# Fitting a minibinder to a WYL domain-containing protein

How do you cover greasy side chains without stranding the charges beside them? On this WYL domain-containing protein, strands and loops set leucine and isoleucine close to acidic and basic residues. Covering hydrocarbon releases water favorably, but burying an unpaired charge is costly. Our 63-residue minibinder meets this surface with two helices.

Target sequence: MNGLIAAAIEQRRLLKLVYSAGSRIVEPHVYGRTSDSKELLRCYQLAGESASRHRAGWKLLRARDVAAIEVLDVRFEPRAGYKPGDPAIRQVFARV

Starting binder: SPEVREERSRLKREILPILRELFERGKISDRAAWRLIVRIASEPDPEALREAKERLREMARRN

Backbone model:
Amino acid sequence: MNGLIAAAIEQRRLLKLVYSAGSRIVEPHVYGRTSDSKELLRCYQLAGESASRHRAGWKLLRARDVAAIEVLDVRFEPRAGYKPGDPAIRQVFARV
Amino acid sequence: SPEVREERSRLKREILPILRELFERGKISDRAAWRLIVRIASEPDPEALREAKERLREMARRN
């Protein structure tokens, strides 16, 4: 379990993630574990440093693919229309 | 100063929704959104944040 991801969700702060396909800024909404023990982060991507193929929108990221995390001093409100209960995430560590 | 930190926090809360709207409307690029978010997160000067907010409001008023 990654404590920085969980804390950012609880505090509703943006995350800057170094991810396998480049850096992203996201609104982290749900973090938890799948039935096959993968840790997933449901987030809304606001911007990507070099992600021309990954525009804004909902993303489901593997925590294993996150190389570095910076919690930004910017808060967000949960997205309108966000629905709790992601079927992929069986055990929730944190949610907004 | 606690008063400066409070004002910066308030301004950031006002800026982010405007930025989200502009990005969803395609009015700013991924790179511009990235740079702006990184800048406002670390900006120590409330006046700079107020100016950024007004600039974003101006952009949002355009078609």
């Amino acid at each position: 379990m990654n404590g920085l991801i969980a804390a950012a969700i609880e505090q509703r702060r943006l995350l800057k993630l170094v991810y396998s396909a480049g850096s992203r800024i996201v609104e982290p909404h749900v973090y938890g574990r799948t039935s096959d023990s993968k840790e997933l982060l449901r987030c809304y991507q606001l911007a990507g440093e070099s992600a021309s193929r990954h525009r804004a929108g909902w993303k489901l990221l593997r925590a294993r693919d996150v190389a570095a995390i910076e919690v930004l001093d910017v808060r967000f409100e949960p997205r309108a229309g966000y629905k709790p209960g992601d079927p992929a995430i069986r055990q929730v560590f944190a949610r907004v | 100063s606690p008063e400066v930190r409070e004002e910066r926090s308030r301004l950031k809360r006002e800026i982010l929704p405007i930025l989200r709207e502009l990005f969803e409307r395609g009015k700013i690029s991924d790179r511009a959104a990235w740079r702006l978010i990184v800048r406002i997160a670390s900006e120590p000067d409330p006046e700079a944040l107020r100016e950024a907010k007004e600039r974003l409001r101006e952009m949002a008023r355009r078609n």

All structures and binding effects here are predicted by computer, not measured in a laboratory. Each mutant is made from the best design so far, the incumbent, and compared with it. Substitutions are always in the binder.

## The two helices

Problem: Arg20 on helix 1 forms a salt bridge with target Glu27 but lies against the like-charged Arg79. Val38 on helix 2 grazes target Ile25. What's the likely effect of R20V with V38P?

Solution: Likely a loss in binding, so the incumbent stays. Val20 gives up the bridge and only brushes target Leu46 and Arg79. Pro38 rests on target Ile25, but proline lacks a backbone NH and may strain the helix. Either substitution could be responsible.

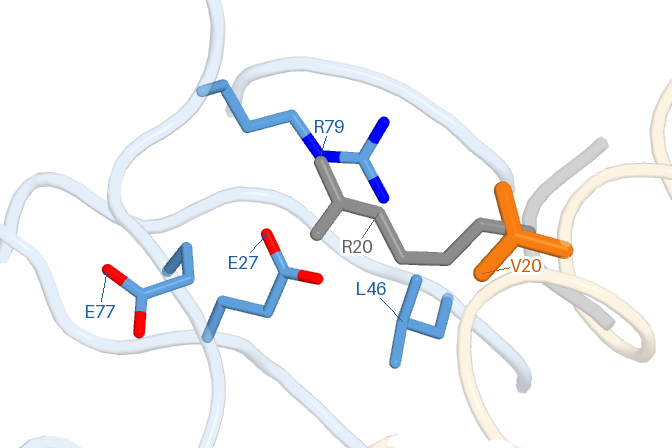
R20V near target Glu27, Leu46 and Arg79, with the old side chain gray, the new one orange and target residues blue. These views use one predicted model apiece and draw its polar contacts as dashes; the text goes by what most predictions agree on, which may be fewer bonds.

Problem: On helix 2, Ala33 skims target Ala47, and Ile37 sits against target Ile25 and Leu46. Indicate whether A33D with I37L raises, lowers, or preserves predicted binding.

Solution: Lowers it sharply, leaving no reliable bound structure. Aspartate may bring an unpaired charge to a nonpolar spot, and leucine branches differently from isoleucine.

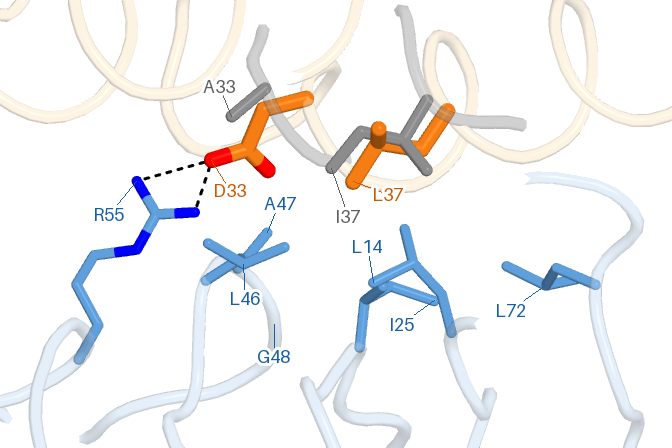
I37L and A33D near target Ile25, Leu46 and Ala47.

Problem: Leu16 on helix 1 leans on target Leu14, and Val38 grazes target Ile25. Answer with up, down, or flat: how does the L16I, V38A mutant affect predicted binding?

Solution: Far down, and the binder cannot be placed with confidence. Both substitutions stay nonpolar, so shape may matter, although the contacts do not settle the cause.

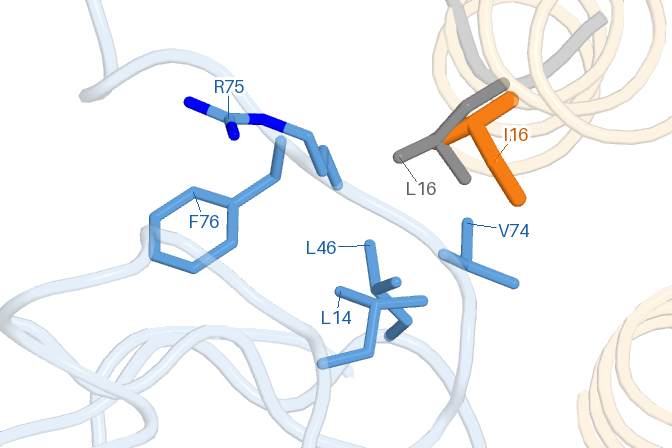
L16I near target Leu14, Val74 and Phe76.

Problem: Arg31 on helix 2 just reaches target Glu49. What's the likely effect of R31K?

Solution: Likely no real change, so Arg31 stays. Lysine keeps the charge and lightly touches target Gly48 and Glu49, which suggests a peripheral position.

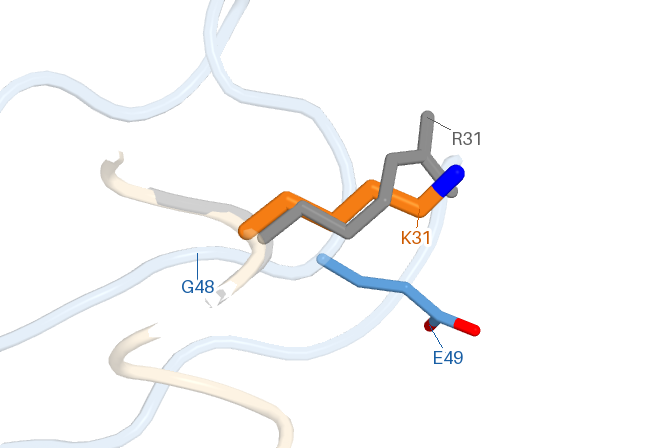
R31K beside target Gly48 and Glu49.

## The patch around target Ile25 and Leu46

Problem: Trp34 on helix 2 spreads across target Lys16, Ser23, Ile25, Ala47, Gly48 and Glu49. Does W34F raise, lower, or preserve predicted binding?

Solution: Raises it, and this mutant becomes the incumbent. Phe34 keeps those neighbors and adds target Arg24. The smaller ring probably settles more snugly against the strands.

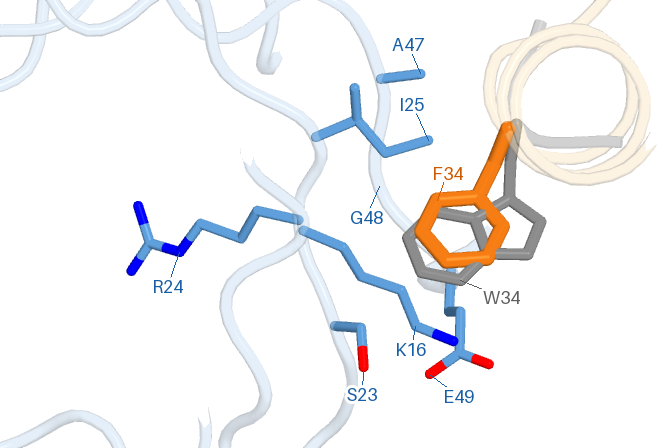
W34F among target Ser23, Arg24, Ile25 and Ala47.

Problem: Arg20 now touches target Leu46 as well as bridging to Glu27 near Arg79. Val38 still grazes target Ile25. Up, down, or flat: what is predicted for R20L with V38T?

Solution: Flat, and neither is kept. Leu20 holds target Leu46, while Thr38 brushes Ile25 as valine did. Binder Leu16 loses target Leu14 and Phe76, and binder Glu24 loses its bridge to target Arg79. Shedding Arg20's repulsion may offset losing its attraction.

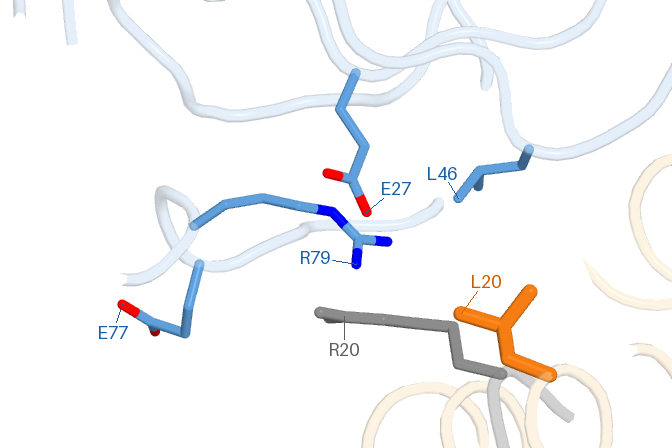
R20L near target Glu27, Leu46 and Arg79.

Problem: Phe23 on helix 1 rests on target Ala56, and Arg31 skims target Gly48 and Glu49. What's the likely effect of F23Y with R31Y?

Solution: Likely no real change, so the incumbent stands. Tyr23 keeps target Ala56 and Tyr31 lies against Glu49. Contacts with target Phe76, Arg79 and Arg24 lapse elsewhere, perhaps cancelling any benefit.

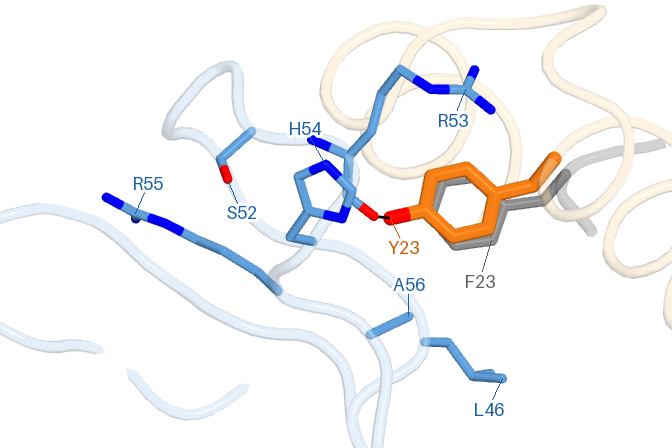
F23Y near target Leu46, Arg55 and Ala56.

## The loop around target Asp73

Problem: Lys12 on helix 1 pairs with target Asp73 through both charge and backbone. On helix 2, Asp30 touches target Ala47 and hydrogen-bonds to the Gly48 backbone, while Ile40 grazes target Val74. Indicate whether K12R, D30E and I40M together raise, lower, or preserve predicted binding.

Solution: They preserve it, and none is adopted. Arg12 keeps the salt bridge, loses the backbone bond and joins Met40 against target Val74. Glu30 retains the Gly48 bond and adds one to target Gln45. However, binder Arg13 now presses against target Arg75, a repulsion that may cancel these gains.

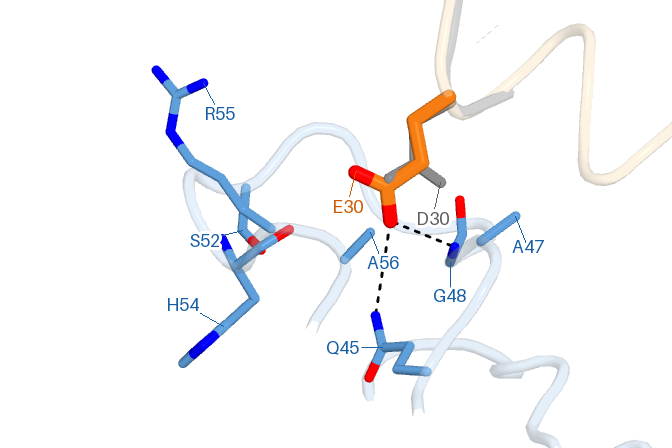
D30E near target Gln45, Ala47 and Gly48.

Problem: Ala41 on helix 2 sits against target Leu72. Up, down, or flat: how does A41I affect predicted binding?

Solution: Steeply down, with no dependable complex. Isoleucine might seem a natural partner for leucine, but its bulky branch next to the backbone probably does not fit here.

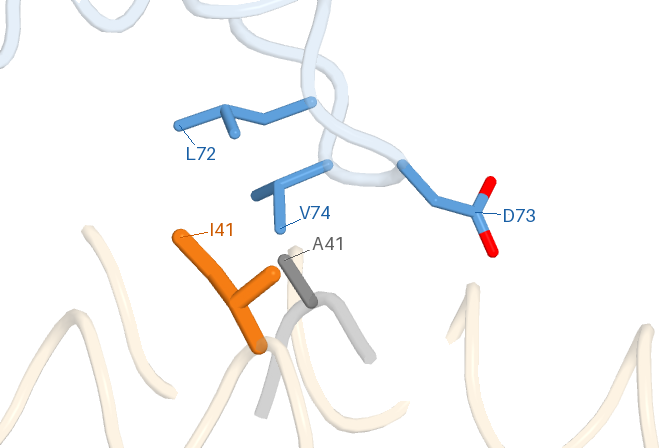
A41I beside target Leu72, Asp73 and Val74.

Problem: Lys12 pairs with target Asp73, while neighboring binder Arg13 has no lasting target contact. What's the likely effect of K12R with R13A?

Solution: Likely a large gain in binding, and both enter the incumbent. Arg12 bridges to target Asp73 and lies along Val74, Ala13 brushes target Arg75, and binder Ser9 gains a hydrogen bond to Asp73. Binder Phe34 loses target Lys16. K12R also appeared in a neutral mutant that kept Arg13, so removing a positive charge near Arg75 plausibly helps, though R13A is not tested alone.

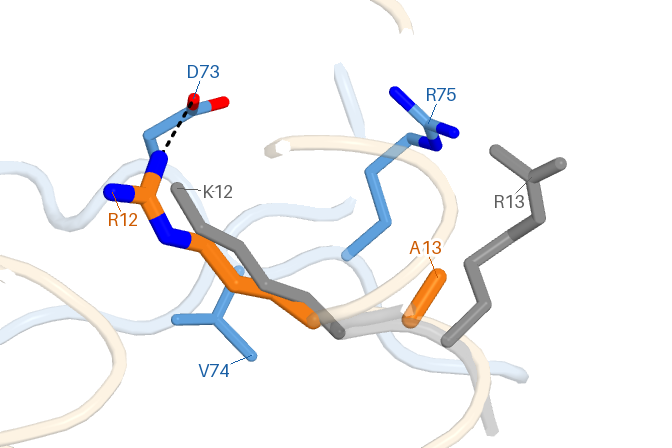
K12R and R13A beside target Asp73, Val74 and Arg75.

Problem: Ser9 hydrogen-bonds to target Asp73, Phe23 rests on target Ala56, and Ala33 skims target Ala47. Do S9E, F23L and A33V together raise, lower, or preserve predicted binding?

Solution: They preserve it, so the incumbent remains. Glu9 bridges to the target's Arg13 but sits near the like-charged Asp73. Leu23 only grazes target Leu46 and Ala56, while Val33 meets Ala47 more fully. These trades may balance.

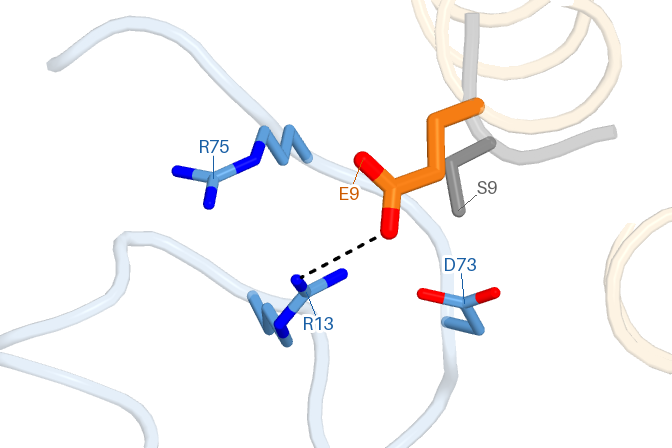
S9E near target Arg13, Asp73 and Arg75.

Problem: Arg20 contacts target Glu27 and Leu46 near Arg79, Ala33 skims target Ala47, and Ala41 touches target Leu72. Up, down, or flat: what is predicted for R20I, A33T and A41N together?

Solution: Up, and all three are carried forward. Ile20 keeps target Leu46 while dropping both bridge and repulsion, and Thr33 rests on target Ala47. Asn41 keeps target Leu72 and hydrogen-bonds to the Asp73 backbone. Binder Glu6 gains a bridge to target Arg75, although Ile37 loses target Leu46. Asparagine may fit where isoleucine did not because it branches farther out and has a polar partner, but no single substitution can claim the gain.

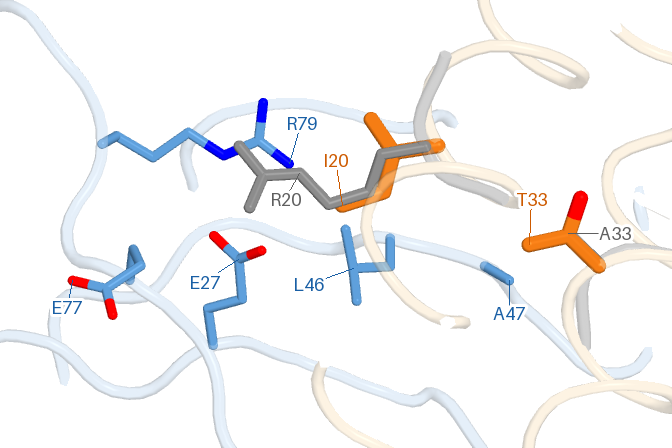
R20I and A33T near target Glu27, Leu46, Ala47 and Arg79.

## The strand face and its rim

Problem: Arg25 on helix 1 makes no persistent target contact. Phe34 covers target Ser23 to Ile25 and Ala47 to Glu49. What's the likely effect of R25K with F34W?

Solution: Likely a loss in binding, so Phe34 and Arg25 stay. Lys25 also remains clear of the target. Trp34 hydrogen-bonds to target Ser23 but loses Arg24. Together with W34F, this suggests that ring fit outweighs the extra bond.

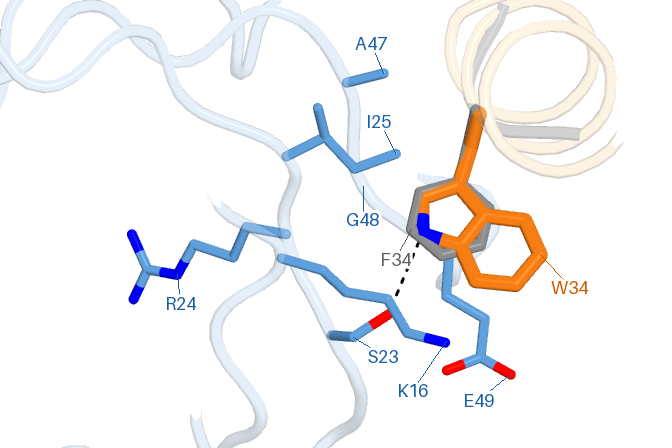
F34W among target Ser23, Arg24, Ile25 and Glu49.

Problem: Glu6 on helix 1 bridges to target Arg75, and Ile20 touches target Leu46. Indicate whether E6D with I20L raises, lowers, or preserves predicted binding.

Solution: Preserves it, and the incumbent is retained. The shorter Asp6 loses the bridge, while Leu20 keeps target Leu46. The bridge probably contributes little, and position 20 seems to accept either isomer.

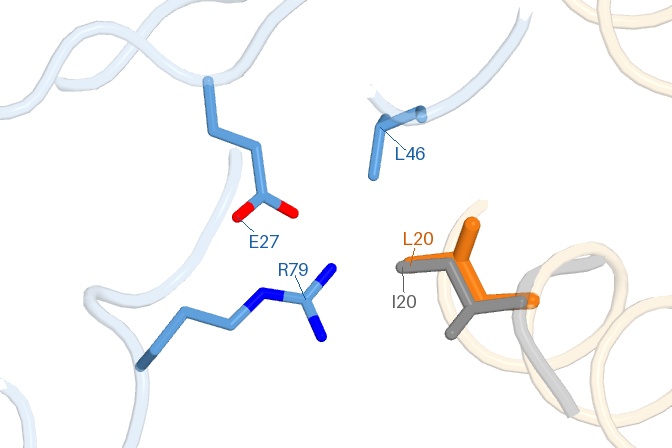
I20L near target Glu27, Leu46 and Arg79.

Problem: Glu6 pairs with target Arg75, Phe34 covers the patch around target Ile25, and Asn41 holds target Leu72 and Asp73. Up, down, or flat: how do E6D, F34G and N41F together affect predicted binding?

Solution: Far down, with no trustworthy placement. E6D was tolerated earlier, so suspicion falls on the others. Glycine removes the ring and tends to loosen helices, while phenylalanine may crowd position 41.

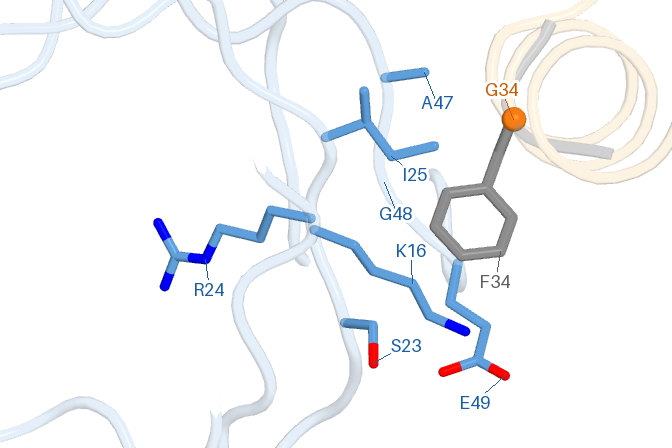
F34G overlaid on the earlier design's pose, near target Ser23, Ile25 and Ala47.

Problem: Phe34 and Ile37, a helical turn apart, both contact target Ile25. What's the likely effect of F34L with I37L?

Solution: Likely a severe loss in binding, leaving the pose uncertain. Leucine is hydrophobic but may reproduce neither the flat ring nor isoleucine's shape. Both mutants carrying I37L fare badly, though each has another substitution.

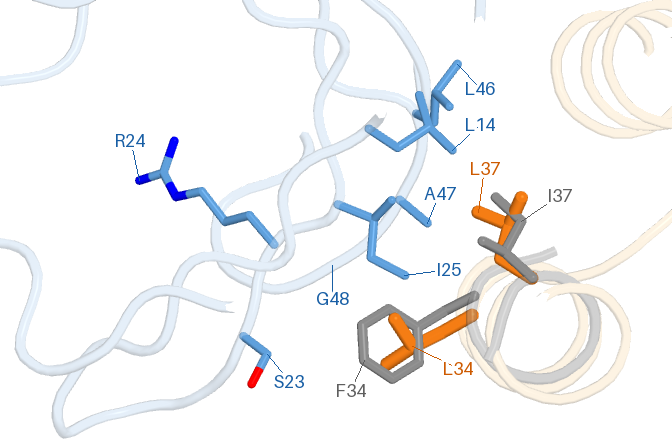
F34L and I37L near target Arg24, Ile25 and Leu46.

Problem: Arg12 engages target Asp73 and Val74, Thr33 touches target Ala47, and Asn41 holds target Leu72 and the Asp73 backbone. Do R12N, T33I and N41L together raise, lower, or preserve predicted binding?

Solution: They lower it greatly, and no convincing complex emerges. Asn12 cannot form a salt bridge, and Leu41 has no side-chain hydrogen-bond donor, so the hold on Asp73 probably suffers. Ile33 may add crowding.

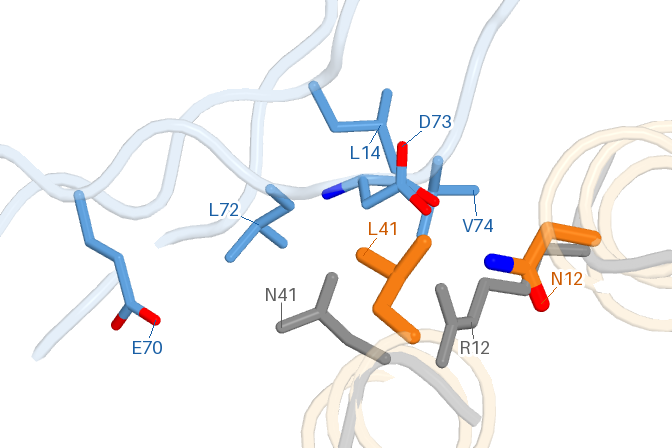
N41L and R12N overlaid on the earlier design's pose, near target Leu72, Asp73 and Val74.

Problem: Phe34 spans the target strands, and Ile37 sits beside it on target Ile25. Up, down, or flat: what is predicted for F34K with I37V?

Solution: Sharply down, without a reliable binding mode. Lysine puts a flexible, charged chain where the ring was, and valine shortens its neighbor. Both could leave target Ile25 poorly covered.

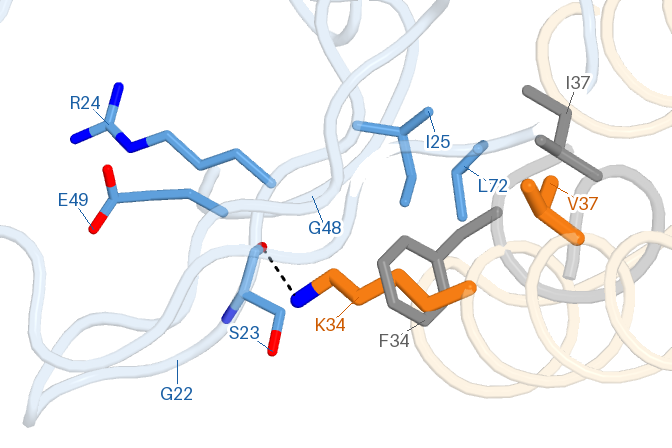
F34K and I37V near target Ser23, Arg24 and Ile25.

Problem: Leu16 nestles among target Leu14, Val74 and Phe76, while Ile37 touches target Ile25. What's the likely effect of L16F with I37S?

Solution: Likely a large loss in binding, with no well-defined complex, so the incumbent stays. Phenylalanine may overfill one hydrophobic site while the small, polar serine underfills the other.

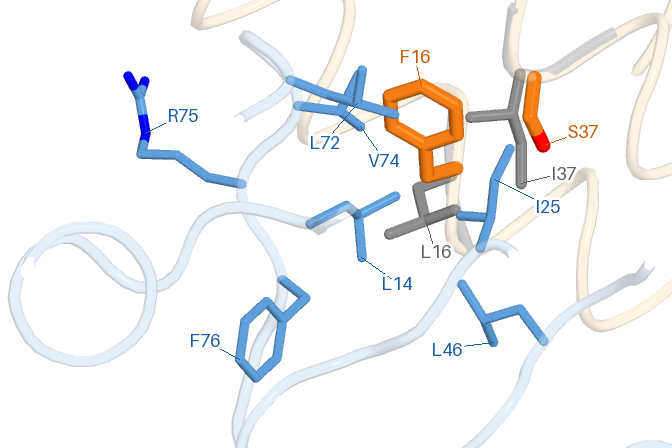
L16F and I37S overlaid on the earlier design's pose, near target Leu14, Ile25 and Phe76.

## The whole interface

The best design carries K12R, R13A, R20I, A33T, W34F and A41N. It is predicted to bind far better than the starting design, with a confidently modelled interface.

Final binder: SPEVREERSRLRAEILPILIELFERGKISDRATFRLIVRINSEPDPEALREAKERLREMARRN

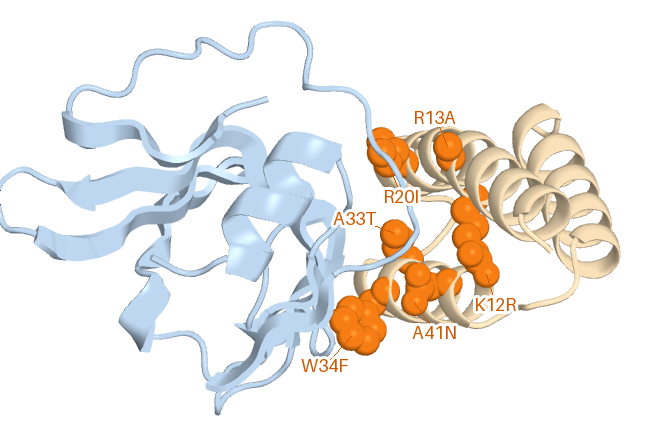
The final complex, with the target pale blue, the binder pale orange and side chains that differ from the start as orange spheres.

The predictions favor closely fitted hydrophobic side chains: Phe34 and Ile37 over target Ile25, and Leu16 among target Leu14, Val74 and Phe76. Phenylalanine's advantage over tryptophan is tested directly. Every mutant altering position 16 or 37 fares much worse, but always with other substitutions present.

At the target's Asp73 loop, the predictions favor Arg12 for the salt bridge, with a small, uncharged residue at 13 and Asn41 reaching the backbone. Isoleucine or leucine at 20 suits target Leu46, and a modest side chain such as Thr33 suits target Ala47. Positions 6, 23 and 31 appear more forgiving.

The predictions argue against bulky hydrocarbon at 41, a nonaromatic residue at 34 and, more tentatively, a positive charge facing target Arg75.